The starting design was an 81-residue minibinder directed against an FMN-binding domain-containing protein from the FCB group of bacteria.

Target sequence: MTLALAVLLLTAQNPAAPPAKLVASIARLFGPGTRVDTLRVDTASVLRVSRADSLLGFAAVGNVLGKDQPITFLVAIDPADRLKDVDILVYREPYGGEVAYEPWRRQFRGKSAGDSLRVGKEIRSISGATISVHAVTRGVRRMLSDLTAWHQSGAIR

Starting binder sequence: DSFTILYIDGFADLLVDNPDLAAAFRRAGFDLPPPDGDRRRERRRLRRRLRRLMREPALDADDPIFFLFTFRGQTYAVALD

Predicted complex (target, then binder):
């Protein structure tokens, strides 16, 4: 049995398995050997990422409407409530996908809820992707605020 | 509701440390090198074989190649590094 066939069979035997893109994103942002636990806060889910029982940070998946379709994205913060990165998990339109590229996304790195995080201020736009840039920036700003408030209140820890 | 993310090196370590897991993968059709009395040599052989196996271009080019499994109540996700 080839590796590709073995992978499909093992994946089909785990119906509660996390999406491949989410796993890849967490591995890239936090490194290997990490444990991911799902926490419930109100109606939201927050991913707690740790290694050897030491907290590495939190992540959450969100959706924002682009021009006509939802953009699915991930926000990751470190234990000090600063953005580690933003990742685009699913982009569903033919144009504006440049928001997924590292040169644009790195503008969020290191920011906190106290920063403005506004297009035209701290976040530069992309010609031909303006609607998606504004949508993702707004979604990131909201999610960073929520994660920060939950962490500071002890609702996640 | 939890999982552990491994790269190939971590997966090889898990297989060396857990011969029953390695045997299960062999029964599932993975062409893994046989067990070895030398842990360091076994790890090296496993890493080399797994890297070769994981280079197979059978999955969607837009997604990372990975697979999942459950062992002793823990879910592991193996991602390419």

The binder's first strand paired with the target's strand, with Asp1, Phe3 and Ile5 making backbone hydrogen bonds along target residues Gly33 to Thr38. The side chains of binder Phe3, Ile5, Tyr7, Pro64 and Phe66 covered the target helix running from Ala20 to Ala27, while binder Phe25, Phe30 and Phe67 met the target's hydrophobic N-terminal segment. All structures and binding outcomes described here were computed, not measured.

Each variant was built on the best design so far and compared with it. Residues belong to the binder unless identified as the target's.

## Variant 1: Phe3Arg/Leu68Ile

Phe3 lay against target Pro18, Val23 and Val36, and Leu68 against target Ala17 and Pro18. The predicted binding outlook was negative, and the starting design was retained. No reliable binding mode emerged. A charged arginine plausibly suited this nonpolar pocket poorly, although neither mutation was tested alone.

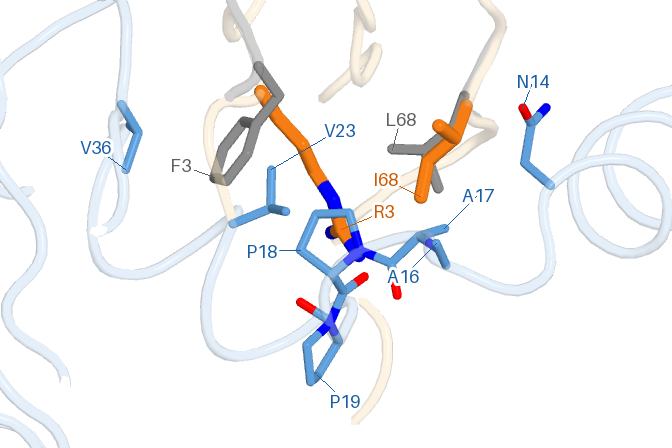
Phe3Arg/Leu68Ile is overlaid on the earlier pose near target Pro18, Val23 and Val36, with old side chains gray, new ones orange and target residues blue. Only one of the repeated predictions is pictured each time, with dashes for its possible hydrogen bonds; the text follows the consensus of the predictions, so the two can differ.

## Variant 2: Pro57Arg/Leu68Val

Pro57 had no consistent target contact, while Leu68 touched target Ala17 and Pro18. The variant was predicted to grip the target more firmly and became the best design so far. Arg57 reached target Ala4, Val68 kept target Ala17, and Ile5, Asp63 and Phe66 gained contacts, though Thr70 lost its hydrogen bond to target Asn14. The smaller valine may have let its neighbors settle closer, but either mutation could have been responsible.

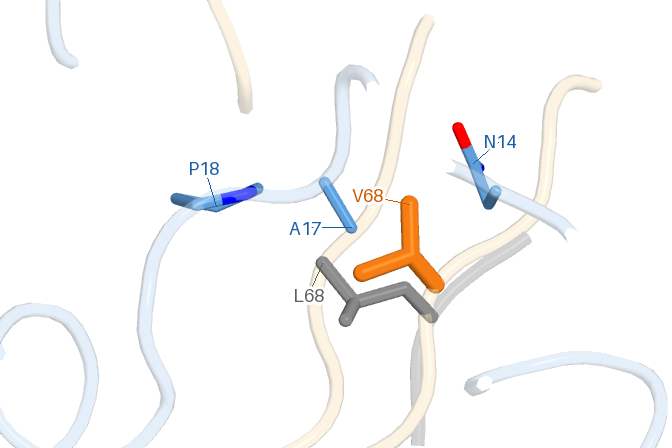
Leu68Val is shown beside target Asn14, Ala17 and Pro18.

## Variant 3: Asp1Ser/Thr4Asn

Asp1 made a backbone hydrogen bond with target Thr38, and Thr4 grazed target Thr34 and Arg35. In the model, the mutations probably left recognition intact, and they were not adopted. Ser1 still bonded to target Thr38, and Asn4 remained peripheral. New contacts from Ser2, Phe3 and Phe25 may have offset losses that included Asp63's salt bridge to target Lys21.

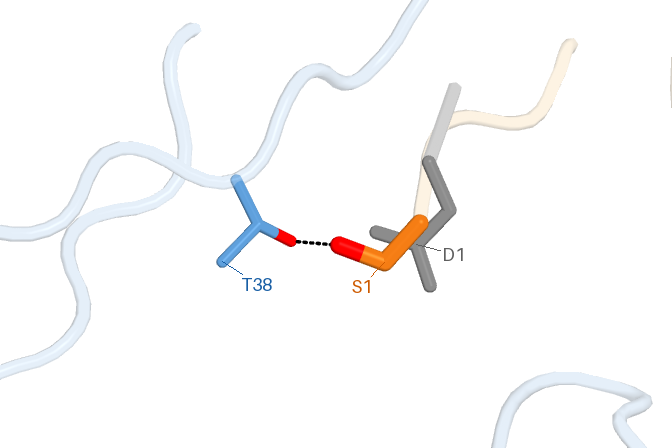
Asp1Ser is shown beside target Thr38.

## Variant 4: Phe66Leu/Ala79Leu

Phe66 covered target Pro19, Ala20 and Val23, whereas Ala79 only brushed target Val23 and Ala27. The computed outlook was positive, and both mutations were carried forward. The binder repositioned, with Leu66 keeping the same partners and Leu79 resting on target Val23 and Ala24. Trimming one side chain while lengthening another probably fitted the helix more evenly.

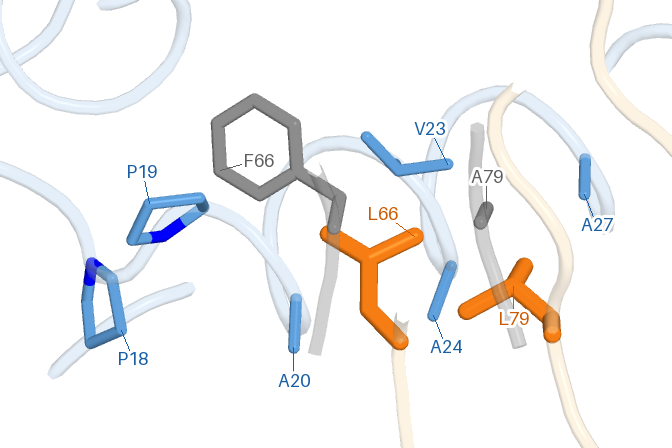
Phe66Leu/Ala79Leu is shown against target Pro19, Ala20, Val23 and Ala24.

## Variant 5: Asp63Ile/Phe67Leu

Asp63 lay just within reach of target Lys21, and Phe67 no longer contacted the target consistently. This binder was predicted to hold far less firmly and was discarded. The model could not place it with confidence. Losing a negative charge near the lysine or disturbing the binder's own core might explain this, but the sparse original contacts did not settle it.

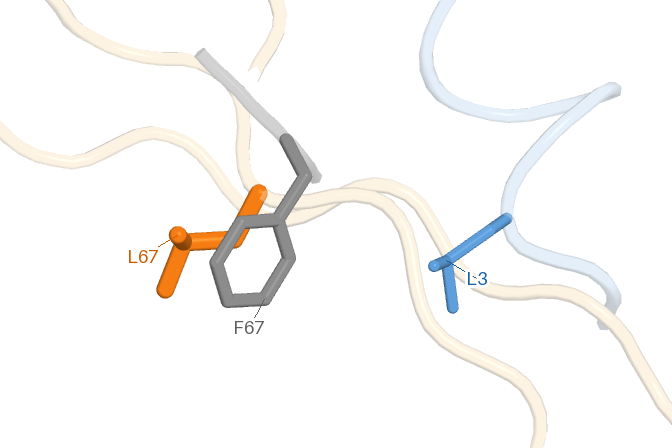
Phe67Leu is overlaid on the earlier pose, with target Leu3 drawn.

## Variant 6: Tyr7Leu/Leu79Phe

Tyr7 spanned target Ala27 and Pro32, and Leu79 touched target Val23 and Ala24. According to the model, the pair probably impaired recognition, so it was dropped. In an altered pose, Leu7 kept only target Pro32 and Phe79 only target Ala24. Reduced coverage of the helix was a likely cause.

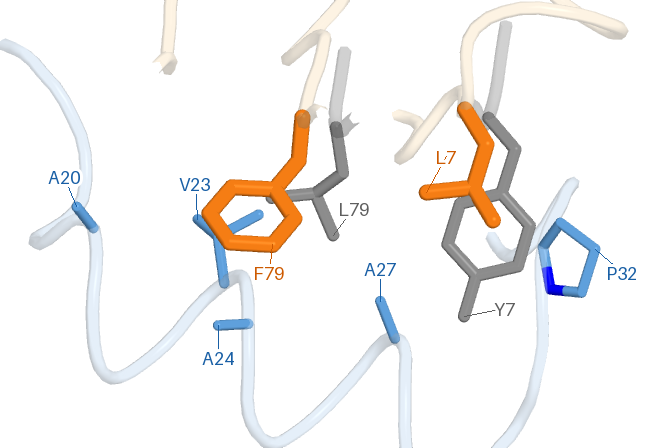
Tyr7Leu/Leu79Phe is shown near target Val23, Ala24, Ala27 and Pro32, with the old binder overlaid on the new pose.

## Variant 7: Pro64Asp/Leu66Phe

Pro64 sat against target Ala20, Lys21 and Ala24, and Leu66 against target Pro19, Ala20 and Val23. The predicted outlook was negative, and neither mutation was kept. As the binder moved, Asp64 retained only target Ala24, and Phe66 left the helix for target Leu3. Phenylalanine had fitted here earlier, so the charged aspartate or crowding with Leu79 may have been the difficulty.

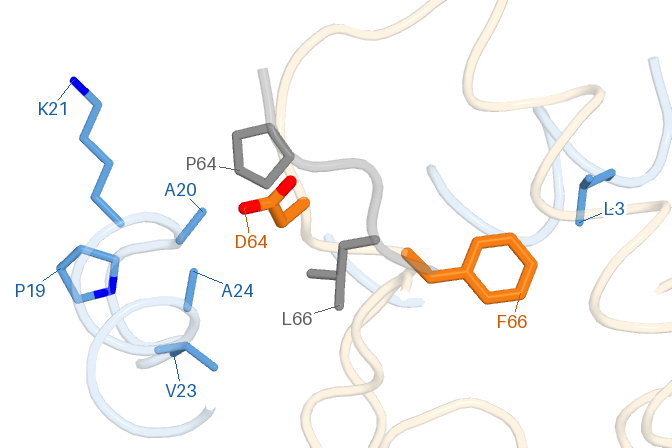
Pro64Asp/Leu66Phe is shown with target Leu3, Ala20, Lys21, Val23 and Ala24.

## Variant 8: Tyr7Asp

Tyr7 rested on target Ala27 and Pro32. The variant was expected to grip about as firmly as the best design so far, which stayed in place. Asp7 touched only target Pro32, but the binder resettled and Phe3, Phe25 and Phe30 gained contacts, perhaps compensating for the missing ring.

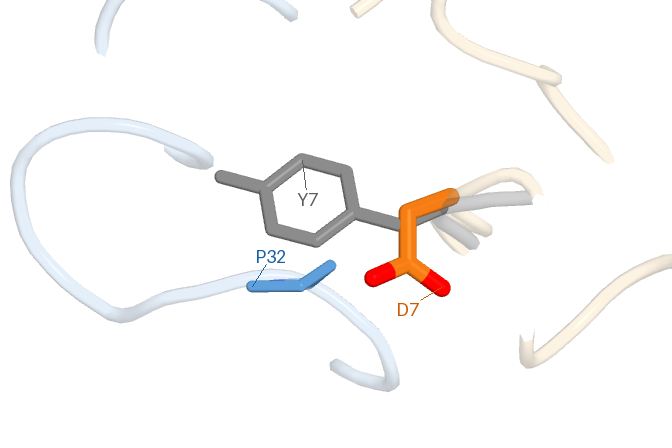
Tyr7Asp is shown beside target Pro32, with the old binder overlaid on the new pose.

## Variant 9: Thr4Ile

Thr4 skimmed target Gly33, Thr34 and Arg35. In the model, the mutation probably enhanced recognition, and it joined the best design so far. Ile4 lay against target Arg35, and an adjusted pose restored the contacts of Phe3 with target Pro18 and Val68 with target Ala17, although Ile5 left target Ala27. Isoleucine favors strands, as threonine does, and probably offered more nonpolar surface to the arginine's aliphatic stem.

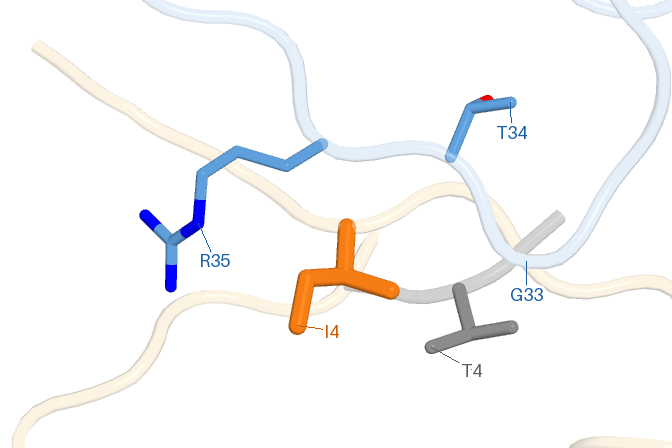
Thr4Ile is shown against target Gly33, Thr34 and Arg35.

## Variant 10: Asp1Glu/Thr70Val

Asp1 paired with the backbone of target Thr38, while Thr70 had no regular target partner. The computed outlook was negative, and the pair was set aside. Glu1 kept the backbone bond and Val70 grazed target Gln13, so the contacts offered little explanation.

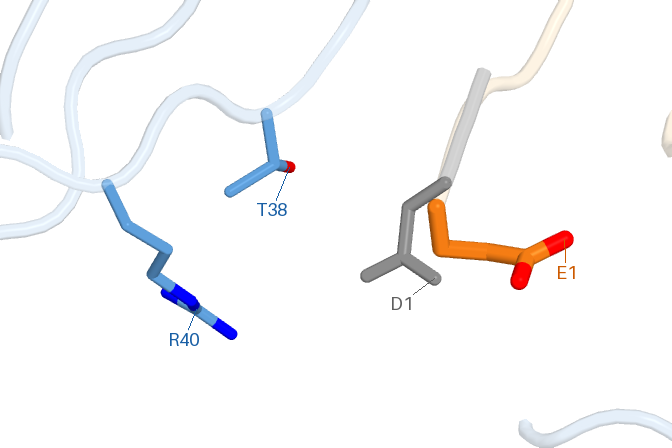
Asp1Glu is shown near target Thr38 and Arg40.

## Variant 11: Tyr7Asp/Thr70Val

Tyr7 covered target Ala27 and Pro32, and Thr70 lacked a lasting contact. The predicted grip was weaker, and the variant was not retained. Asp7 lost target Ala27, Val70 brushed target Asn14, and Ala77 reached target Val23. Either substitution could have contributed to the decline.

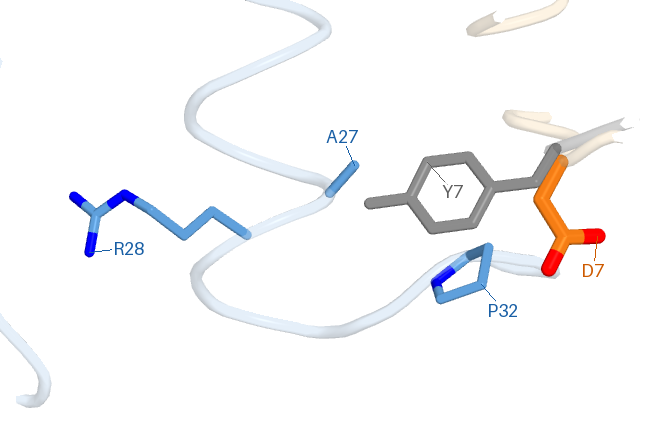
Tyr7Asp is shown near target Ala27, Arg28 and Pro32.

## Variant 12: Thr70Val

Thr70, on the second strand, did not steadily engage the target. In the model, this mutation probably impaired recognition severely, and threonine was kept. Val70 grazed target Leu5 in a changed pose, while Phe3 lost target Pro18 and Val68 lost target Ala17. Valine resembles threonine in shape, suggesting that the hydroxyl mattered indirectly, although the penalty had been smaller in variants 10 and 11.

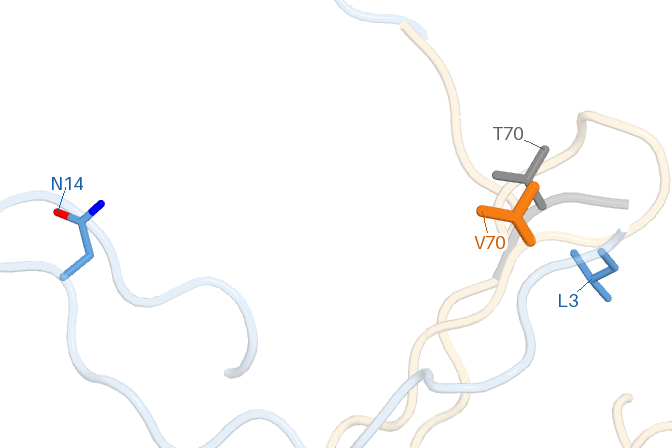
Thr70Val is shown with target Leu3 and Asn14.

## Variant 13: Asp1Glu

Asp1 ended the strand pairing at target Thr38. The predicted outlook was negative, so aspartate stayed. Glu1 preserved both the charge and the backbone bond, leaving the decline unexplained by the contacts.

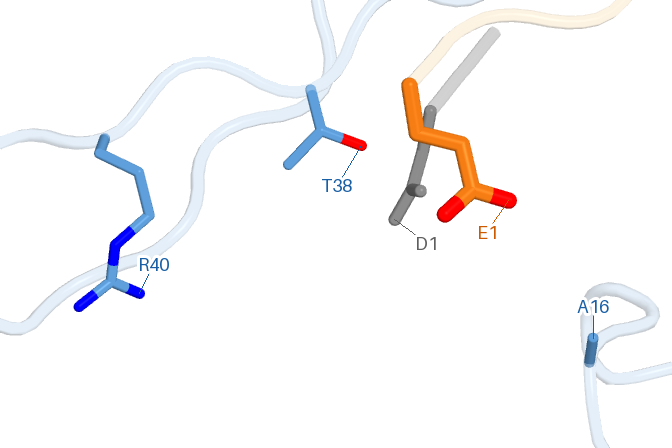
Asp1Glu is shown with target Ala16, Thr38 and Arg40.

## Variant 14: Tyr7Met/Leu53Ile

Tyr7 bridged target Ala27 and Pro32, while Leu53 made no persistent target contact. This binder was predicted to hold less firmly and was passed over. Met7 reached only target Pro32, Ile53 remained unengaged, and a change in pose cost Phe3, Pro64 and Val68 contacts. Flexible methionine may have replaced the flat ring poorly, though Ile53 could also have affected the fold.

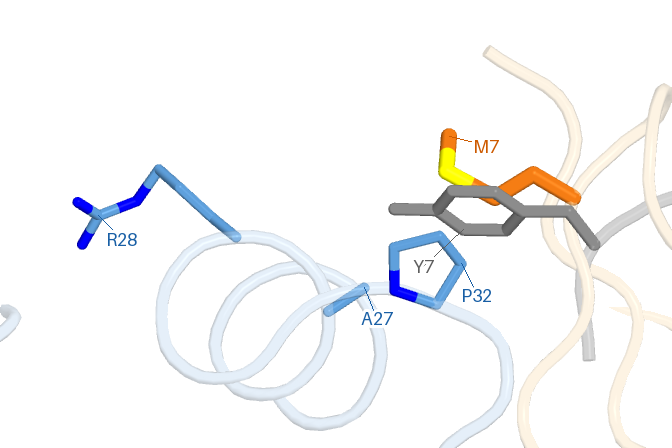
Tyr7Met is shown near target Ala27, Arg28 and Pro32.

## Variant 15: Asp1Glu/Tyr7Asp

Asp1 bonded to target Thr38, and Tyr7 lay over target Ala27 and Pro32. The model indicated probably poorer recognition, and the best design so far stood. Glu1 kept its bond, but Asp7 lost target Ala27. A new contact between Ala77 and target Val23 apparently did not compensate.

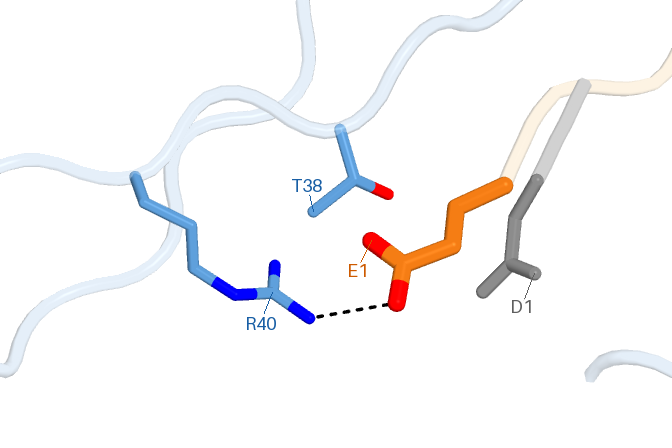
Asp1Glu is shown beside target Thr38 and Arg40.

## Variant 16: Gly37Arg/Thr70Val

Neither the loop residue Gly37 nor Thr70 touched the target consistently. The computed outlook was strongly negative, and the variant was rejected. No dependable complex was predicted. Replacing glycine may have strained the loop, but Thr70Val alone had already carried a large penalty.

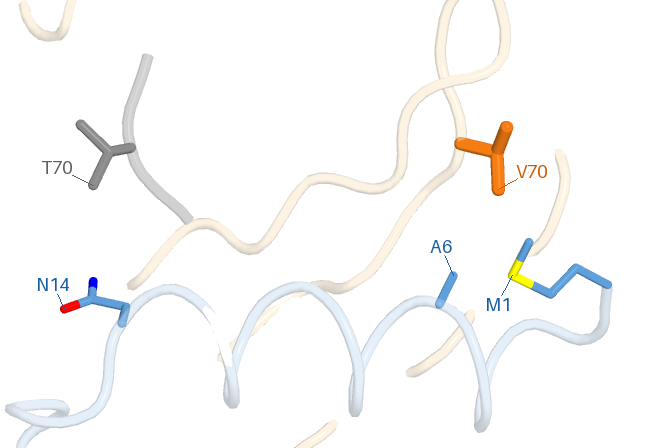
Thr70Val is overlaid on the earlier pose, with target Met1, Ala6 and Asn14 drawn.

## Variant 17: Tyr7Asp

Tyr7 still met target Ala27 and Pro32, now in a binder containing Ile4. The mutation gave a weaker predicted grip and was not adopted. Asp7 again kept only target Pro32, while Arg57 and Phe67 gained contacts with the target's N-terminal segment. The contrast with variant 8 suggested that the ring's value depended on the surrounding sequence and pose.

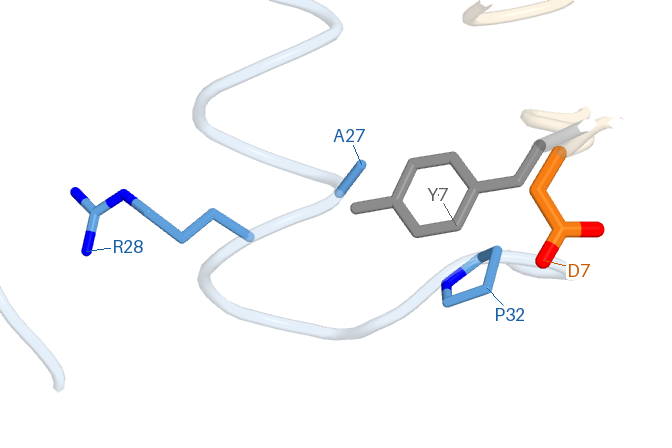
Tyr7Asp is shown beside target Ala27, Arg28 and Pro32.

## Variant 18: Asp1Glu/Phe30Leu

Asp1 paired with target Thr38, whereas Phe30 had lost its earlier target contacts. In the model, recognition probably suffered greatly, and both mutations were dropped. The binder shifted, with Glu1 keeping its bond and Leu30 grazing target Met1. The decline exceeded that of Asp1Glu alone, hinting that Phe30 supported the binder's structure.

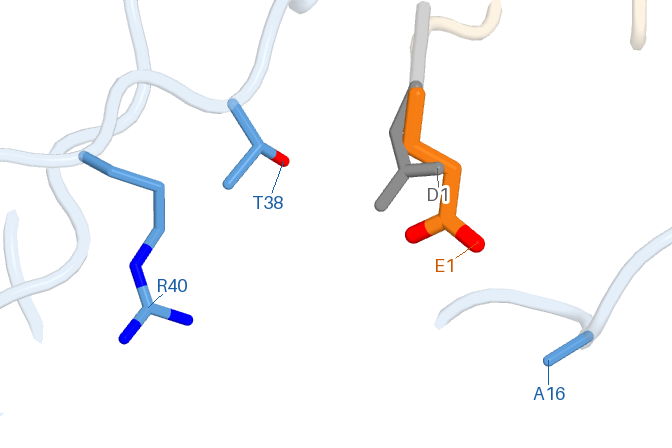
Asp1Glu is shown near target Ala16, Thr38 and Arg40.

## Variant 19: Tyr7Asp/Val68Tyr

Tyr7 contacted target Ala27 and Pro32, and Val68 touched target Ala17. The predicted outlook was negative, and the pair was not kept. Tyr68 added packing and a hydrogen bond to the backbone of target Pro18, but Asp7 lost target Ala27 and Pro64 lost target Ala24. Since Tyr7Asp alone had also lowered the prediction, the effect of Tyr68 remained uncertain.

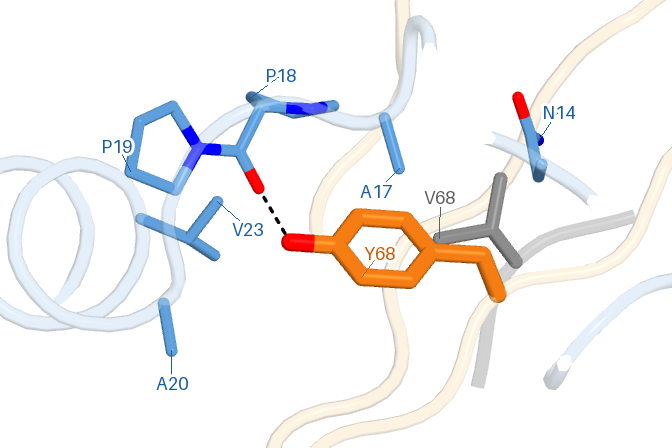
Val68Tyr is shown against target Ala17 and Pro18.

## The final design

Variant 9 was the best overall, carrying Thr4Ile/Pro57Arg/Phe66Leu/Leu68Val/Ala79Leu. It was predicted to bind far better than the starting design, through a confidently modelled interface.

Final binder sequence: DSFIILYIDGFADLLVDNPDLAAAFRRAGFDLPPPDGDRRRERRRLRRRLRRLMRERALDADDPILFVFTFRGQTYAVLLD

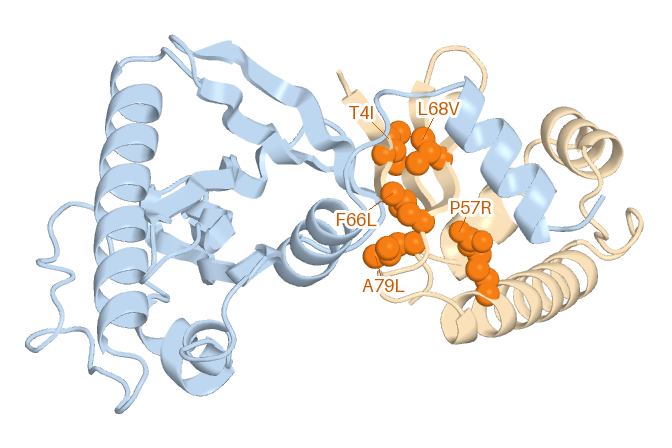
The final complex is shown with the target pale blue, the binder pale orange and the mutated side chains as orange spheres.

The predictions favored a binder that paired its first strand with target Gly33 to Thr38 and covered the neighboring helix with nonpolar side chains. Phe3 and Ile5 occupied the space between target Val23 and Val36, Ile4 lay along target Arg35, and Tyr7 spanned target Ala27 and Pro32. Pro64 and the medium-sized Leu66 and Leu79 covered target Ala20, Val23 and Ala24, with compact Val68 beside target Ala17. Polar groups lined the rim, where Ser2 and Gln74 hydrogen-bonded to target Arg35 and Asp63 formed a salt bridge with target Lys21.

The predictions disfavored glutamate at binder position 1, loss of the ring at position 7 once Ile4 was present, and valine in place of Thr70, even though that threonine made no steady target contact. Evidence from paired mutations also argued, less directly, against charges at positions 3 and 64, aromatic bulk at position 79, and replacing Phe30, Asp63 or Phe67.